Biochemist: A leucine on a loop of the target touches all three CDRs of our starting nanobody. That target is (S)-hydroxynitrile lyase, a flowering-plant enzyme.

Target: MCSRSPNPEAQKKHFVLVHGAGHGAWCWYKLSALLTSAGHNVTALDLAASGDNPKQINQVHCFADYVEPLIEFMESLPPDERVILVGHSMGGAGISIAMERFPEKISAAVFATALMPGPAISYLTIFEEVSSRLEFMDSQYRFDKGLNNPPTSAIFGPQRMTSVFYQLSPPEDLALALSSLRFFPLFDEEIKLTKEKYGSVPRVYIVCDQDLTIGEDVQRWMIKENPPHEVKMINGSDHMLMFSKPQEFFSTLQEISDQYS

Starting binder: QVQLVESGGGLVQAGGSLRLSCAASGITFDIQAMGWYRQAPGKERELVAGITTYDGTLYYADSVKGRFTISRDNAKNTVYLQMNSLKPEDTAVYYCAAYVPDRGLYTYWGQGTQVTVSS

Backbone model:
Amino acid sequence: MCSRSPNPEAQKKHFVLVHGAGHGAWCWYKLSALLTSAGHNVTALDLAASGDNPKQINQVHCFADYVEPLIEFMESLPPDERVILVGHSMGGAGISIAMERFPEKISAAVFATALMPGPAISYLTIFEEVSSRLEFMDSQYRFDKGLNNPPTSAIFGPQRMTSVFYQLSPPEDLALALSSLRFFPLFDEEIKLTKEKYGSVPRVYIVCDQDLTIGEDVQRWMIKENPPHEVKMINGSDHMLMFSKPQEFFSTLQEISDQYS
Amino acid sequence: QVQLVESGGGLVQAGGSLRLSCAASGITFDIQAMGWYRQAPGKERELVAGITTYDGTLYYADSVKGRFTISRDNAKNTVYLQMNSLKPEDTAVYYCAAYVPDRGLYTYWGQGTQVTVSS
């Protein structure tokens, strides 16, 4: 029987989704379903000591340890494959490292209300700006280097998750998060990013205007100090845009994938 | 605010034992760790022992390992320091500390309790 491709202009893309602090691949379940239903390949990673990754947080000493799953994945890509790399929150630091290591394998990097360090603005500068504006509330520290040293990792508490991260997200997604959250590392390590490598990758920042963790003013400050190729906005989203605005996030990613090959 | 109240100090002969207690009150839900420091005359304050809130991880100075034991009663927000096999060099003012997030990490201190170990 004669058949034709229903959409011969549709191009299958490969989205690689990188979670933020304390989260894991599980946080992408809605977005992954949407992208897959639209015909795309989706890889949602667990960074070290995150989600179902078997490492314990006390085995994660530096960014290299933390992002090892992402680096190994990027190394495994066929030499002619390019991906759309999406980082949420702290995952922005992770994808930035991948942009520096594998710029030729990334067709676009998407910073979804994320930390966006660059050659002119360091990770630690951004981290200090974000952390100085937030109350820790019922979150907890670990001190793997002893009490005479700064804490080495943290886990967000239920009150902070409810009021600052998920305040516009469905309650069932908050319940998933509270049952799945793990410790995330607190590094005092800088990330070296160059105009030559990191700067060669097209970047898109997605602004979330109701984000109470990384306020819009901080998001726009990072954009000003480290201008991306494009800025997109999702109105009415909390910090967890994959939960509070999954359809809008999906539509925005489709626009980005159509613009960047 | 966190308020810390120590008790249990005193005079003891070398080889003896003492048990220190520290009760935390006030806004205690965000205490990340509690512990004991000591300061002998002419010396800097040093960490003796500590315990984290989340997983109960224990910390000891090398000079007290095997002799001192820190423990915690979470229901009472109280930490204890059992000091055995005391030596004259353990003589110091012992301070309770509680570690709380405040633009990084801030340490609340108790008033201190004197421990004197006679030879």

What else makes up the site?

Structural biologist: That leucine is Leu147, and nearby lie the target's aromatic Phe136, Tyr141 and Phe143. Numbering is sequential along each chain, with no antibody scheme, so every residue we discuss above 130 is the target's and the rest are the binder's. All structures and binding effects here are inferred by computation, not observed.

Biochemist: If the binder carried tyrosine 54 to aspartate, in CDR2, would it bind more strongly?

Structural biologist: No, binding is predicted to weaken. Tyr54 rests against the target's Gln140 and Phe183, whereas the candidate cannot be placed reliably. A short, charged side chain is probably a poor substitute for a ring beside phenylalanine.

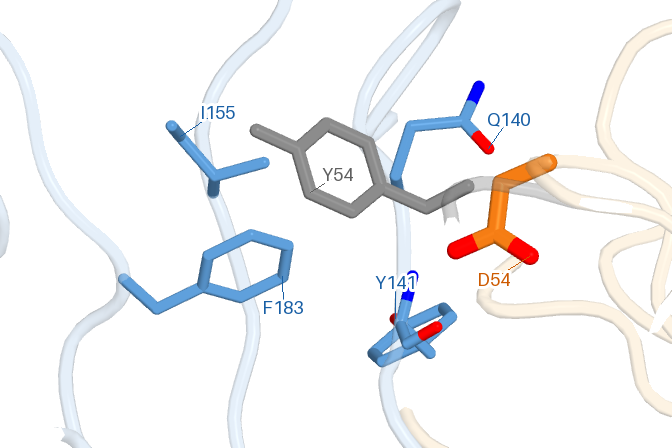
Tyrosine 54 to aspartate near Gln140, Tyr141, Ile155 and Phe183, with the old side chain gray, the new one orange and target residues blue. The close-ups each come from a single predicted structure, whose polar contacts are dashed; only those that persist from model to model count as bonds in the text.

Biochemist: Is the interaction likely to be reinforced by glycine 50 to valine, isoleucine 51 to leucine and glycine 104 to serine together?

Structural biologist: No, likely undermined. In CDR2, Gly50 and Ile51 only graze Leu147, while Gly104 in CDR3 brushes Tyr141. The mutant's binding mode is uncertain. Replacing glycines adds bulk and restricts the backbone, but no single mutation can be blamed.

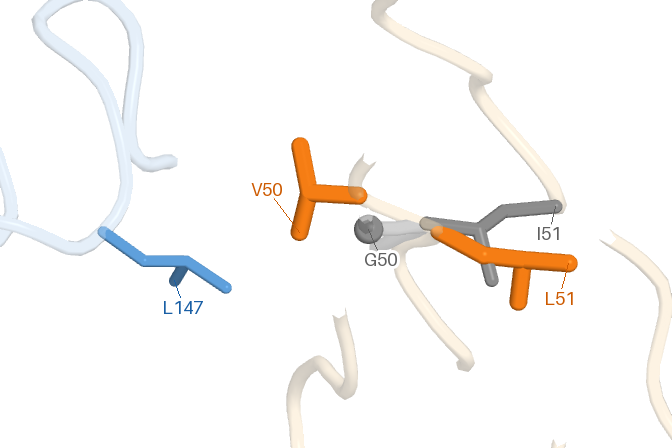
Glycine 50 to valine and isoleucine 51 to leucine beside Leu147.

Biochemist: Is glycine 50 to serine alone worse than the current lead, still our starting design?

Structural biologist: Yes, it is predicted to be worse, with no dependable fit on the target. Even serine is small, so I infer that this spot by Leu147 has little spare room or needs glycine's flexibility.

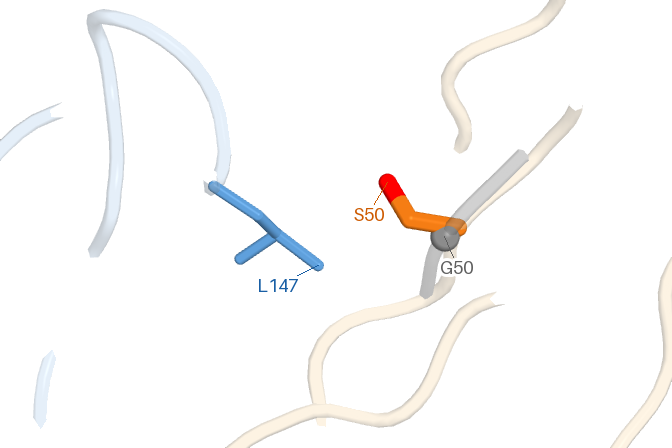
Glycine 50 to serine beside Leu147.

Biochemist: How would you tag proline 101 to alanine, in CDR3: better, worse or tie?

Structural biologist: Better, by prediction, so it becomes the current lead. Both residues nestle against Phe136 and Tyr141, so the contacts don't explain the gain. Perhaps removing proline's ring lets the loop relax while a methyl group still suits the aromatic surface.

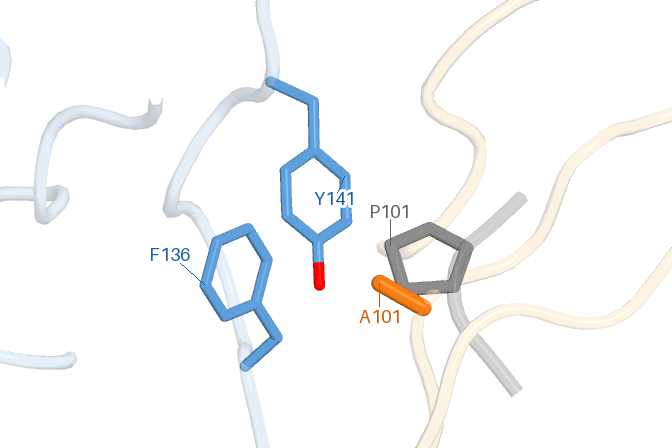
Proline 101 to alanine against Phe136 and Tyr141.

Biochemist: Are aspartate 55 to proline, tyrosine 99 to asparagine and alanine 101 to leucine together expected to increase affinity?

Structural biologist: No, a large decrease is expected. In the current lead, Asp55 in CDR2 lightly touches Arg142, Tyr99 in CDR3 packs against Leu147 and hydrogen-bonds to its backbone, and Ala101 meets Phe136 and Tyr141. No convincing complex emerges for the candidate. A stiffened CDR2, lost packing at 99 or crowding at 101 could each contribute.

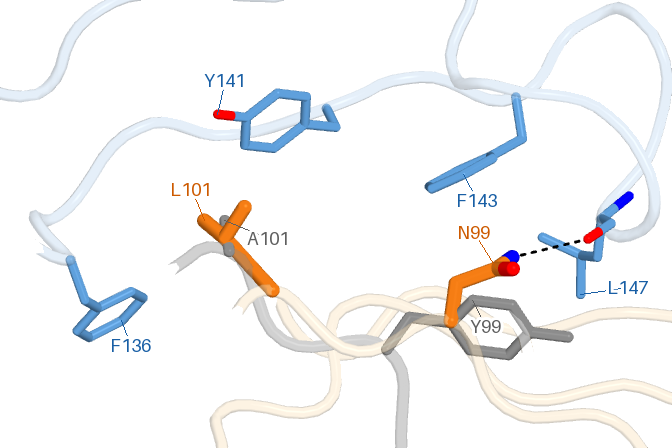
Alanine 101 to leucine and tyrosine 99 to asparagine near Phe136, Tyr141, Phe143 and Leu147.

Biochemist: Does leucine 105 to isoleucine, in CDR3, enhance binding?

Structural biologist: No, it reduces predicted binding. Leu105 lies against Tyr141, Phe143 and Pro151; isoleucine loses Phe143, and the binder's Gln32 also slips off Phe136. The two side chains are isomers, so shape seems to matter as well as hydrophobicity.

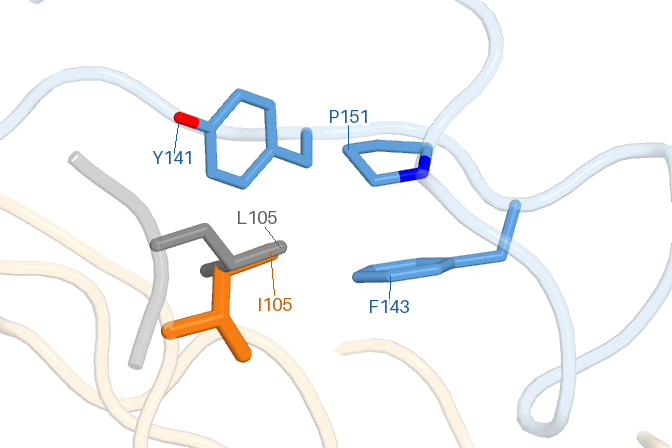
Leucine 105 to isoleucine near Tyr141, Phe143 and Pro151.

Biochemist: With threonine 107 to arginine, also in CDR3, would binding get stronger?

Structural biologist: No, modelled binding stays about the same, and the current lead stands. Neither residue holds a consistent contact with the target. Gln32 again leaves Phe136, which suggests that this loss alone costs little.

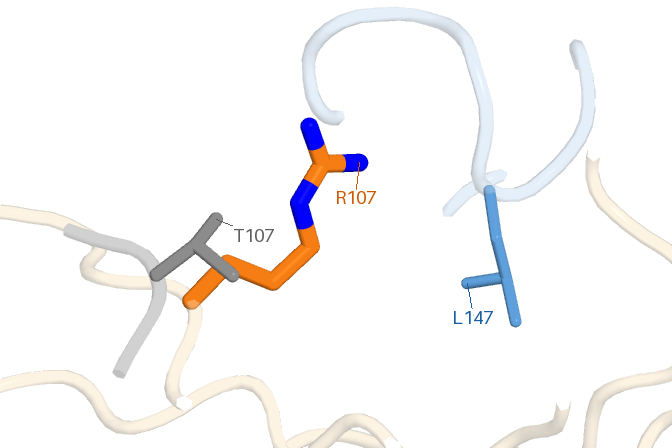
Threonine 107 to arginine, shown with Leu147.

Biochemist: Is glutamine 32 to arginine, in CDR1, likely to reinforce the interaction?

Structural biologist: No, it is likely to undermine it severely. Gln32 sits among Phe136, Tyr141 and Phe143 and hydrogen-bonds to the backbone of Ser139 and Tyr141. With arginine, the complex is poorly defined. Glutamine's neutral amide both donates and accepts hydrogen bonds; arginine's longer, charged side chain only donates and probably cannot fit the same way.

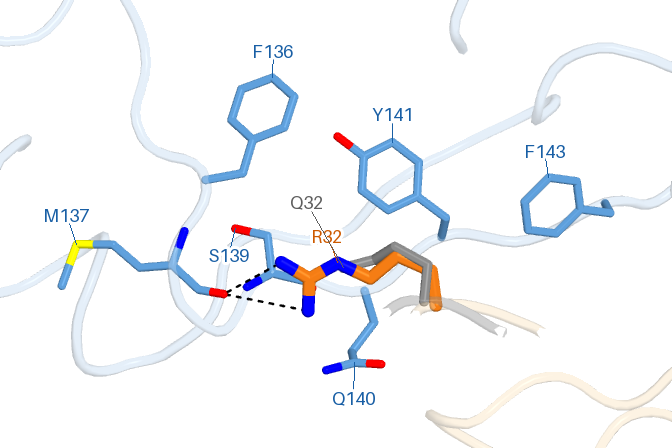
Glutamine 32 to arginine near Phe136, Ser139, Tyr141 and Phe143.

Biochemist: Is leucine 105 to arginine worse at binding than the current lead?

Structural biologist: Yes, worse in the predictions. Like isoleucine, arginine keeps Tyr141 and Pro151 but gives up Phe143. That shared loss suggests leucine's value lies in reaching all three.

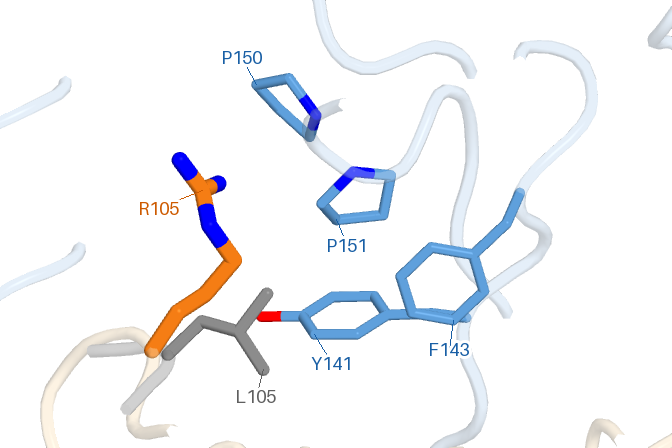
Leucine 105 to arginine near Tyr141, Phe143 and Pro151.

Biochemist: Better, worse or tie for arginine 103 to lysine, in CDR3?

Structural biologist: Worse, as computed. Arg103 leans on Glu135 and forms a salt bridge with it, while lysine merely skims the stretch from Ser132 to Glu135. The charge is unchanged, so arginine's reach and flat guanidinium group probably matter.

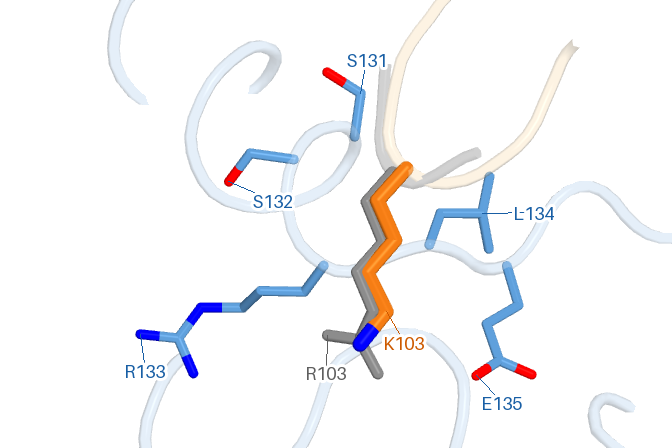
Arginine 103 to lysine beside Ser132, Arg133, Leu134 and Glu135.

Biochemist: Should we expect higher affinity from alanine 33 to glutamine, in CDR1?

Structural biologist: No, a steep drop is expected. Ala33 sits directly against Leu147, and the candidate finds no trustworthy arrangement. A longer, polar side chain presumably intrudes on the space that leucine occupies.

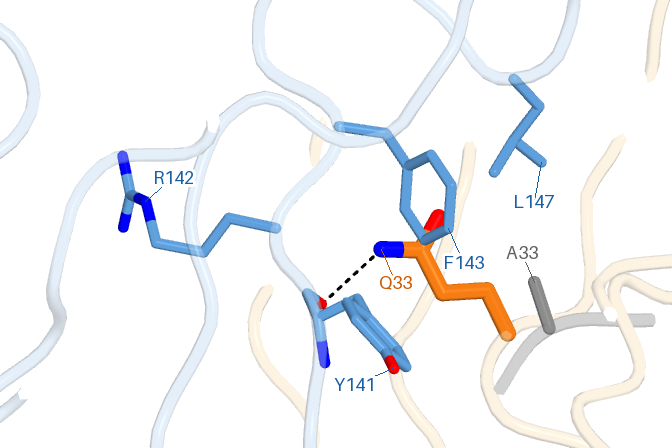
Alanine 33 to glutamine near Tyr141, Phe143 and Leu147.

Biochemist: Does combining isoleucine 31 to asparagine, glycine 50 to tryptophan and tyrosine 54 to glutamate enhance binding?

Structural biologist: No, it greatly reduces predicted binding. Ile31 in CDR1 only brushes Gln140, and Gly50 grazes Leu147, but Tyr54 covers Gln140, Ile155 and Phe183, with its backbone hydrogen-bonded to Gln140. The mutant's placement is unresolved. Bulk at 50 and an acid at 54 echo earlier losses, though their shares cannot be separated.

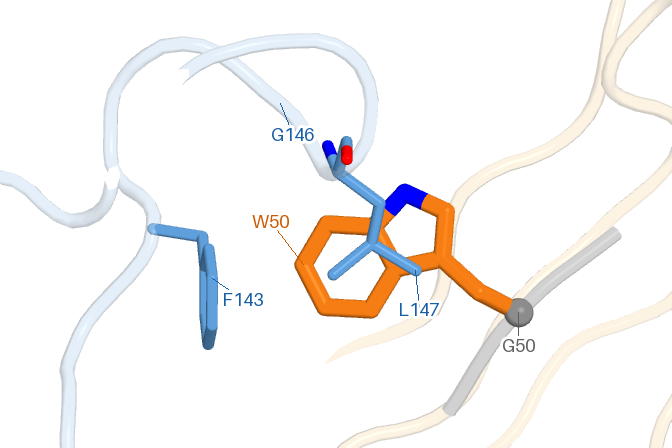
Glycine 50 to tryptophan, laid onto the earlier design's pose, near Phe143, Gly146 and Leu147.

Biochemist: If the binder carried tyrosine 99 to leucine, would it hold the target more tightly?

Structural biologist: Yes, it is predicted to, and this becomes the current lead, keeping Ala101. Tyrosine's packing and hydrogen bond with Leu147 disappear, and leucine settles against Phe143 instead. A compact hydrophobic fit there apparently outweighs the lost bond.

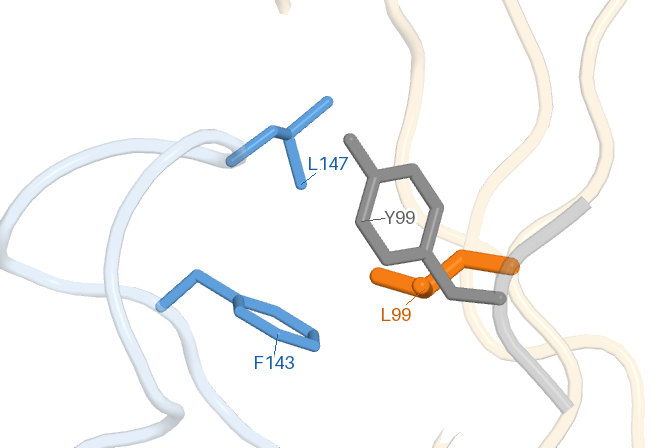
Tyrosine 99 to leucine near Phe143 and Leu147.

Biochemist: Would threonine 53 to glutamine, alanine 101 to aspartate and arginine 103 to asparagine be likely to reinforce the interaction?

Structural biologist: No, it is likely to be badly undermined. Thr53 in CDR2 has only a glancing contact with Gln140, while Ala101 meets Phe136 and Tyr141, and Arg103 rests on Glu135. The candidate has no clear binding mode. Placing a charge against aromatic rings and removing Glu135's positive partner are both plausible causes.

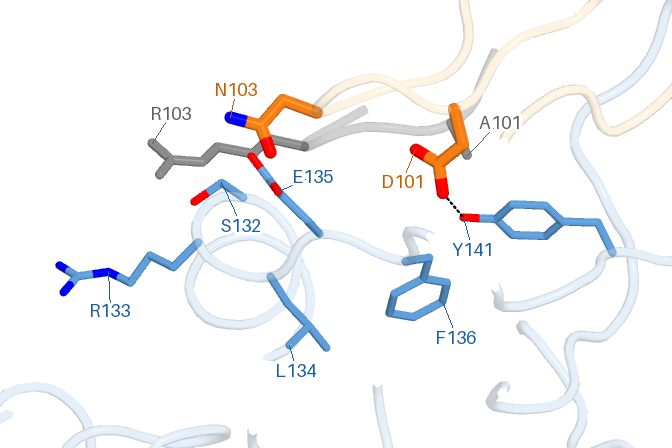
Arginine 103 to asparagine and alanine 101 to aspartate near Glu135, Phe136 and Tyr141.

Biochemist: Is a candidate with aspartate 102 to glutamate, arginine 103 to valine and leucine 105 to arginine worse than the current lead?

Structural biologist: Yes, far worse in the modelling. Asp102 pairs backbone to backbone with Phe136, but its negative charge lies close to Glu135. The new contacts cannot be assigned with confidence. Chemically, glutamate keeps that like charge, valine removes the neighbouring positive one, and arginine at 105 is already unfavorable alone.

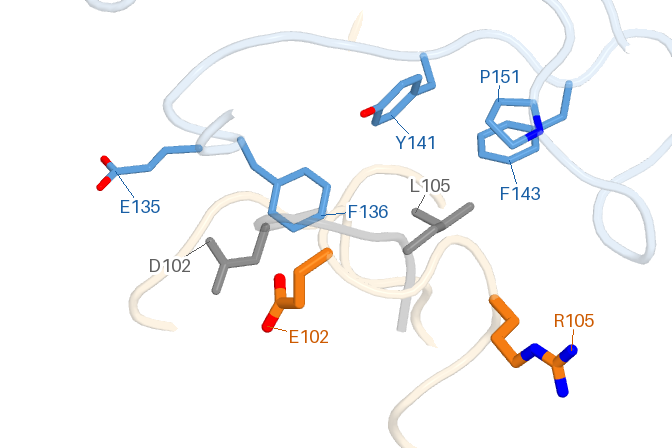
Aspartate 102 to glutamate and leucine 105 to arginine near Glu135, Phe136, Tyr141, Phe143 and Pro151.

Biochemist: What tag goes to threonine 53 to serine, aspartate 102 to valine and threonine 107 to arginine together?

Structural biologist: Better, as predicted, and all three join the current lead. Ser53 grazes Gln140 as threonine does. Val102 keeps the backbone bond to Phe136 without putting a negative charge by Glu135. Arg107 now hydrogen-bonds to the backbone of Leu147, and Leu99 gains packing against that residue. Relieved repulsion is plausible, given the earlier tie for Arg107 alone, but the credit belongs to the set.

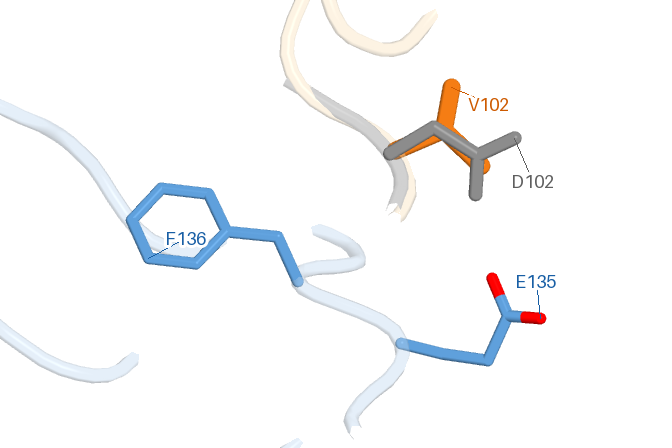
Aspartate 102 to valine beside Glu135 and Phe136.

Biochemist: Are aspartate 30 to glycine, leucine 58 to threonine and valine 102 to isoleucine expected to increase affinity?

Structural biologist: Yes, an increase is expected, and all three are kept. Position 30 in CDR1 still just brushes Met137, position 58 in CDR2 still has no lasting target contact, and Ile102 retains the backbone bond to Phe136. The binder's Phe29 picks up packing against Asp138. Removing an acid near that aspartate might help, but the contacts don't single out a cause.

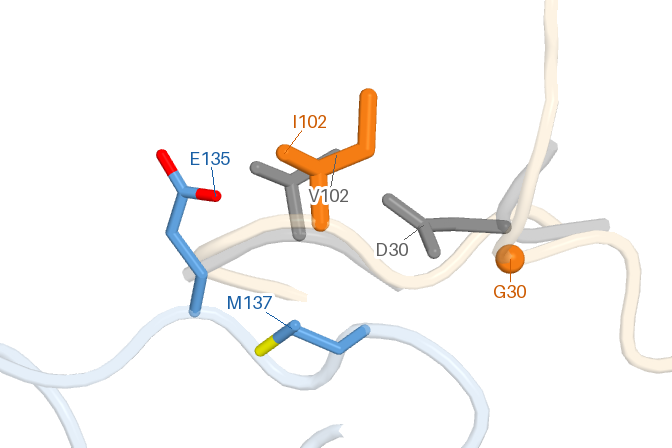
Valine 102 to isoleucine and aspartate 30 to glycine near Glu135 and Met137.

Biochemist: Which design is best overall?

Structural biologist: That last candidate, which is predicted to bind far better than the start and has a confidently modelled interface. It carries Gly30, Ser53, Thr58, Leu99, Ala101, Ile102 and Arg107.

Final binder: QVQLVESGGGLVQAGGSLRLSCAASGITFGIQAMGWYRQAPGKERELVAGITSYDGTTYYADSVKGRFTISRDNAKNTVYLQMNSLKPEDTAVYYCAALVAIRGLYRYWGQGTQVTVSS

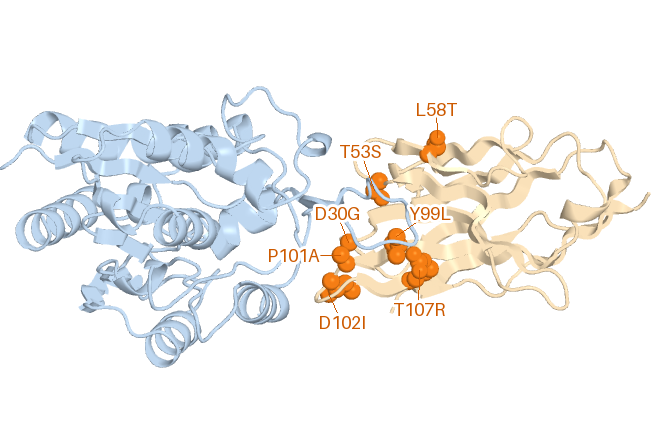
The final complex, with the target pale blue, the binder pale orange and side chains that differ from the start as orange spheres.

Biochemist: So what does this target want from a binder?

Structural biologist: The predictions favor a close fit to its aromatic patch and Leu147: Gln32 bonding to the target backbone, alanine at 101, leucines at 99 and 105 reaching Phe143, and tiny residues at 33 and 50. Around that core, they favor aromatic Tyr54 against Ile155 and Phe183, and Arg103 paired with Glu135. An uncharged, hydrophobic residue at 102 and arginine at 107 also feature, though their support comes only from combinations.

Binder Phe29 on Met137, Tyr37 bonded to Asn148, Asp55 paired with Arg142, and Tyr59 on Leu147 complete the modelled interface, but none is varied alone. The predictions argue against added bulk at 33 or 50, arginine at 32 or 105, acids at 54 and probably 102, and assuming that a similar side chain will do at 103 or 105.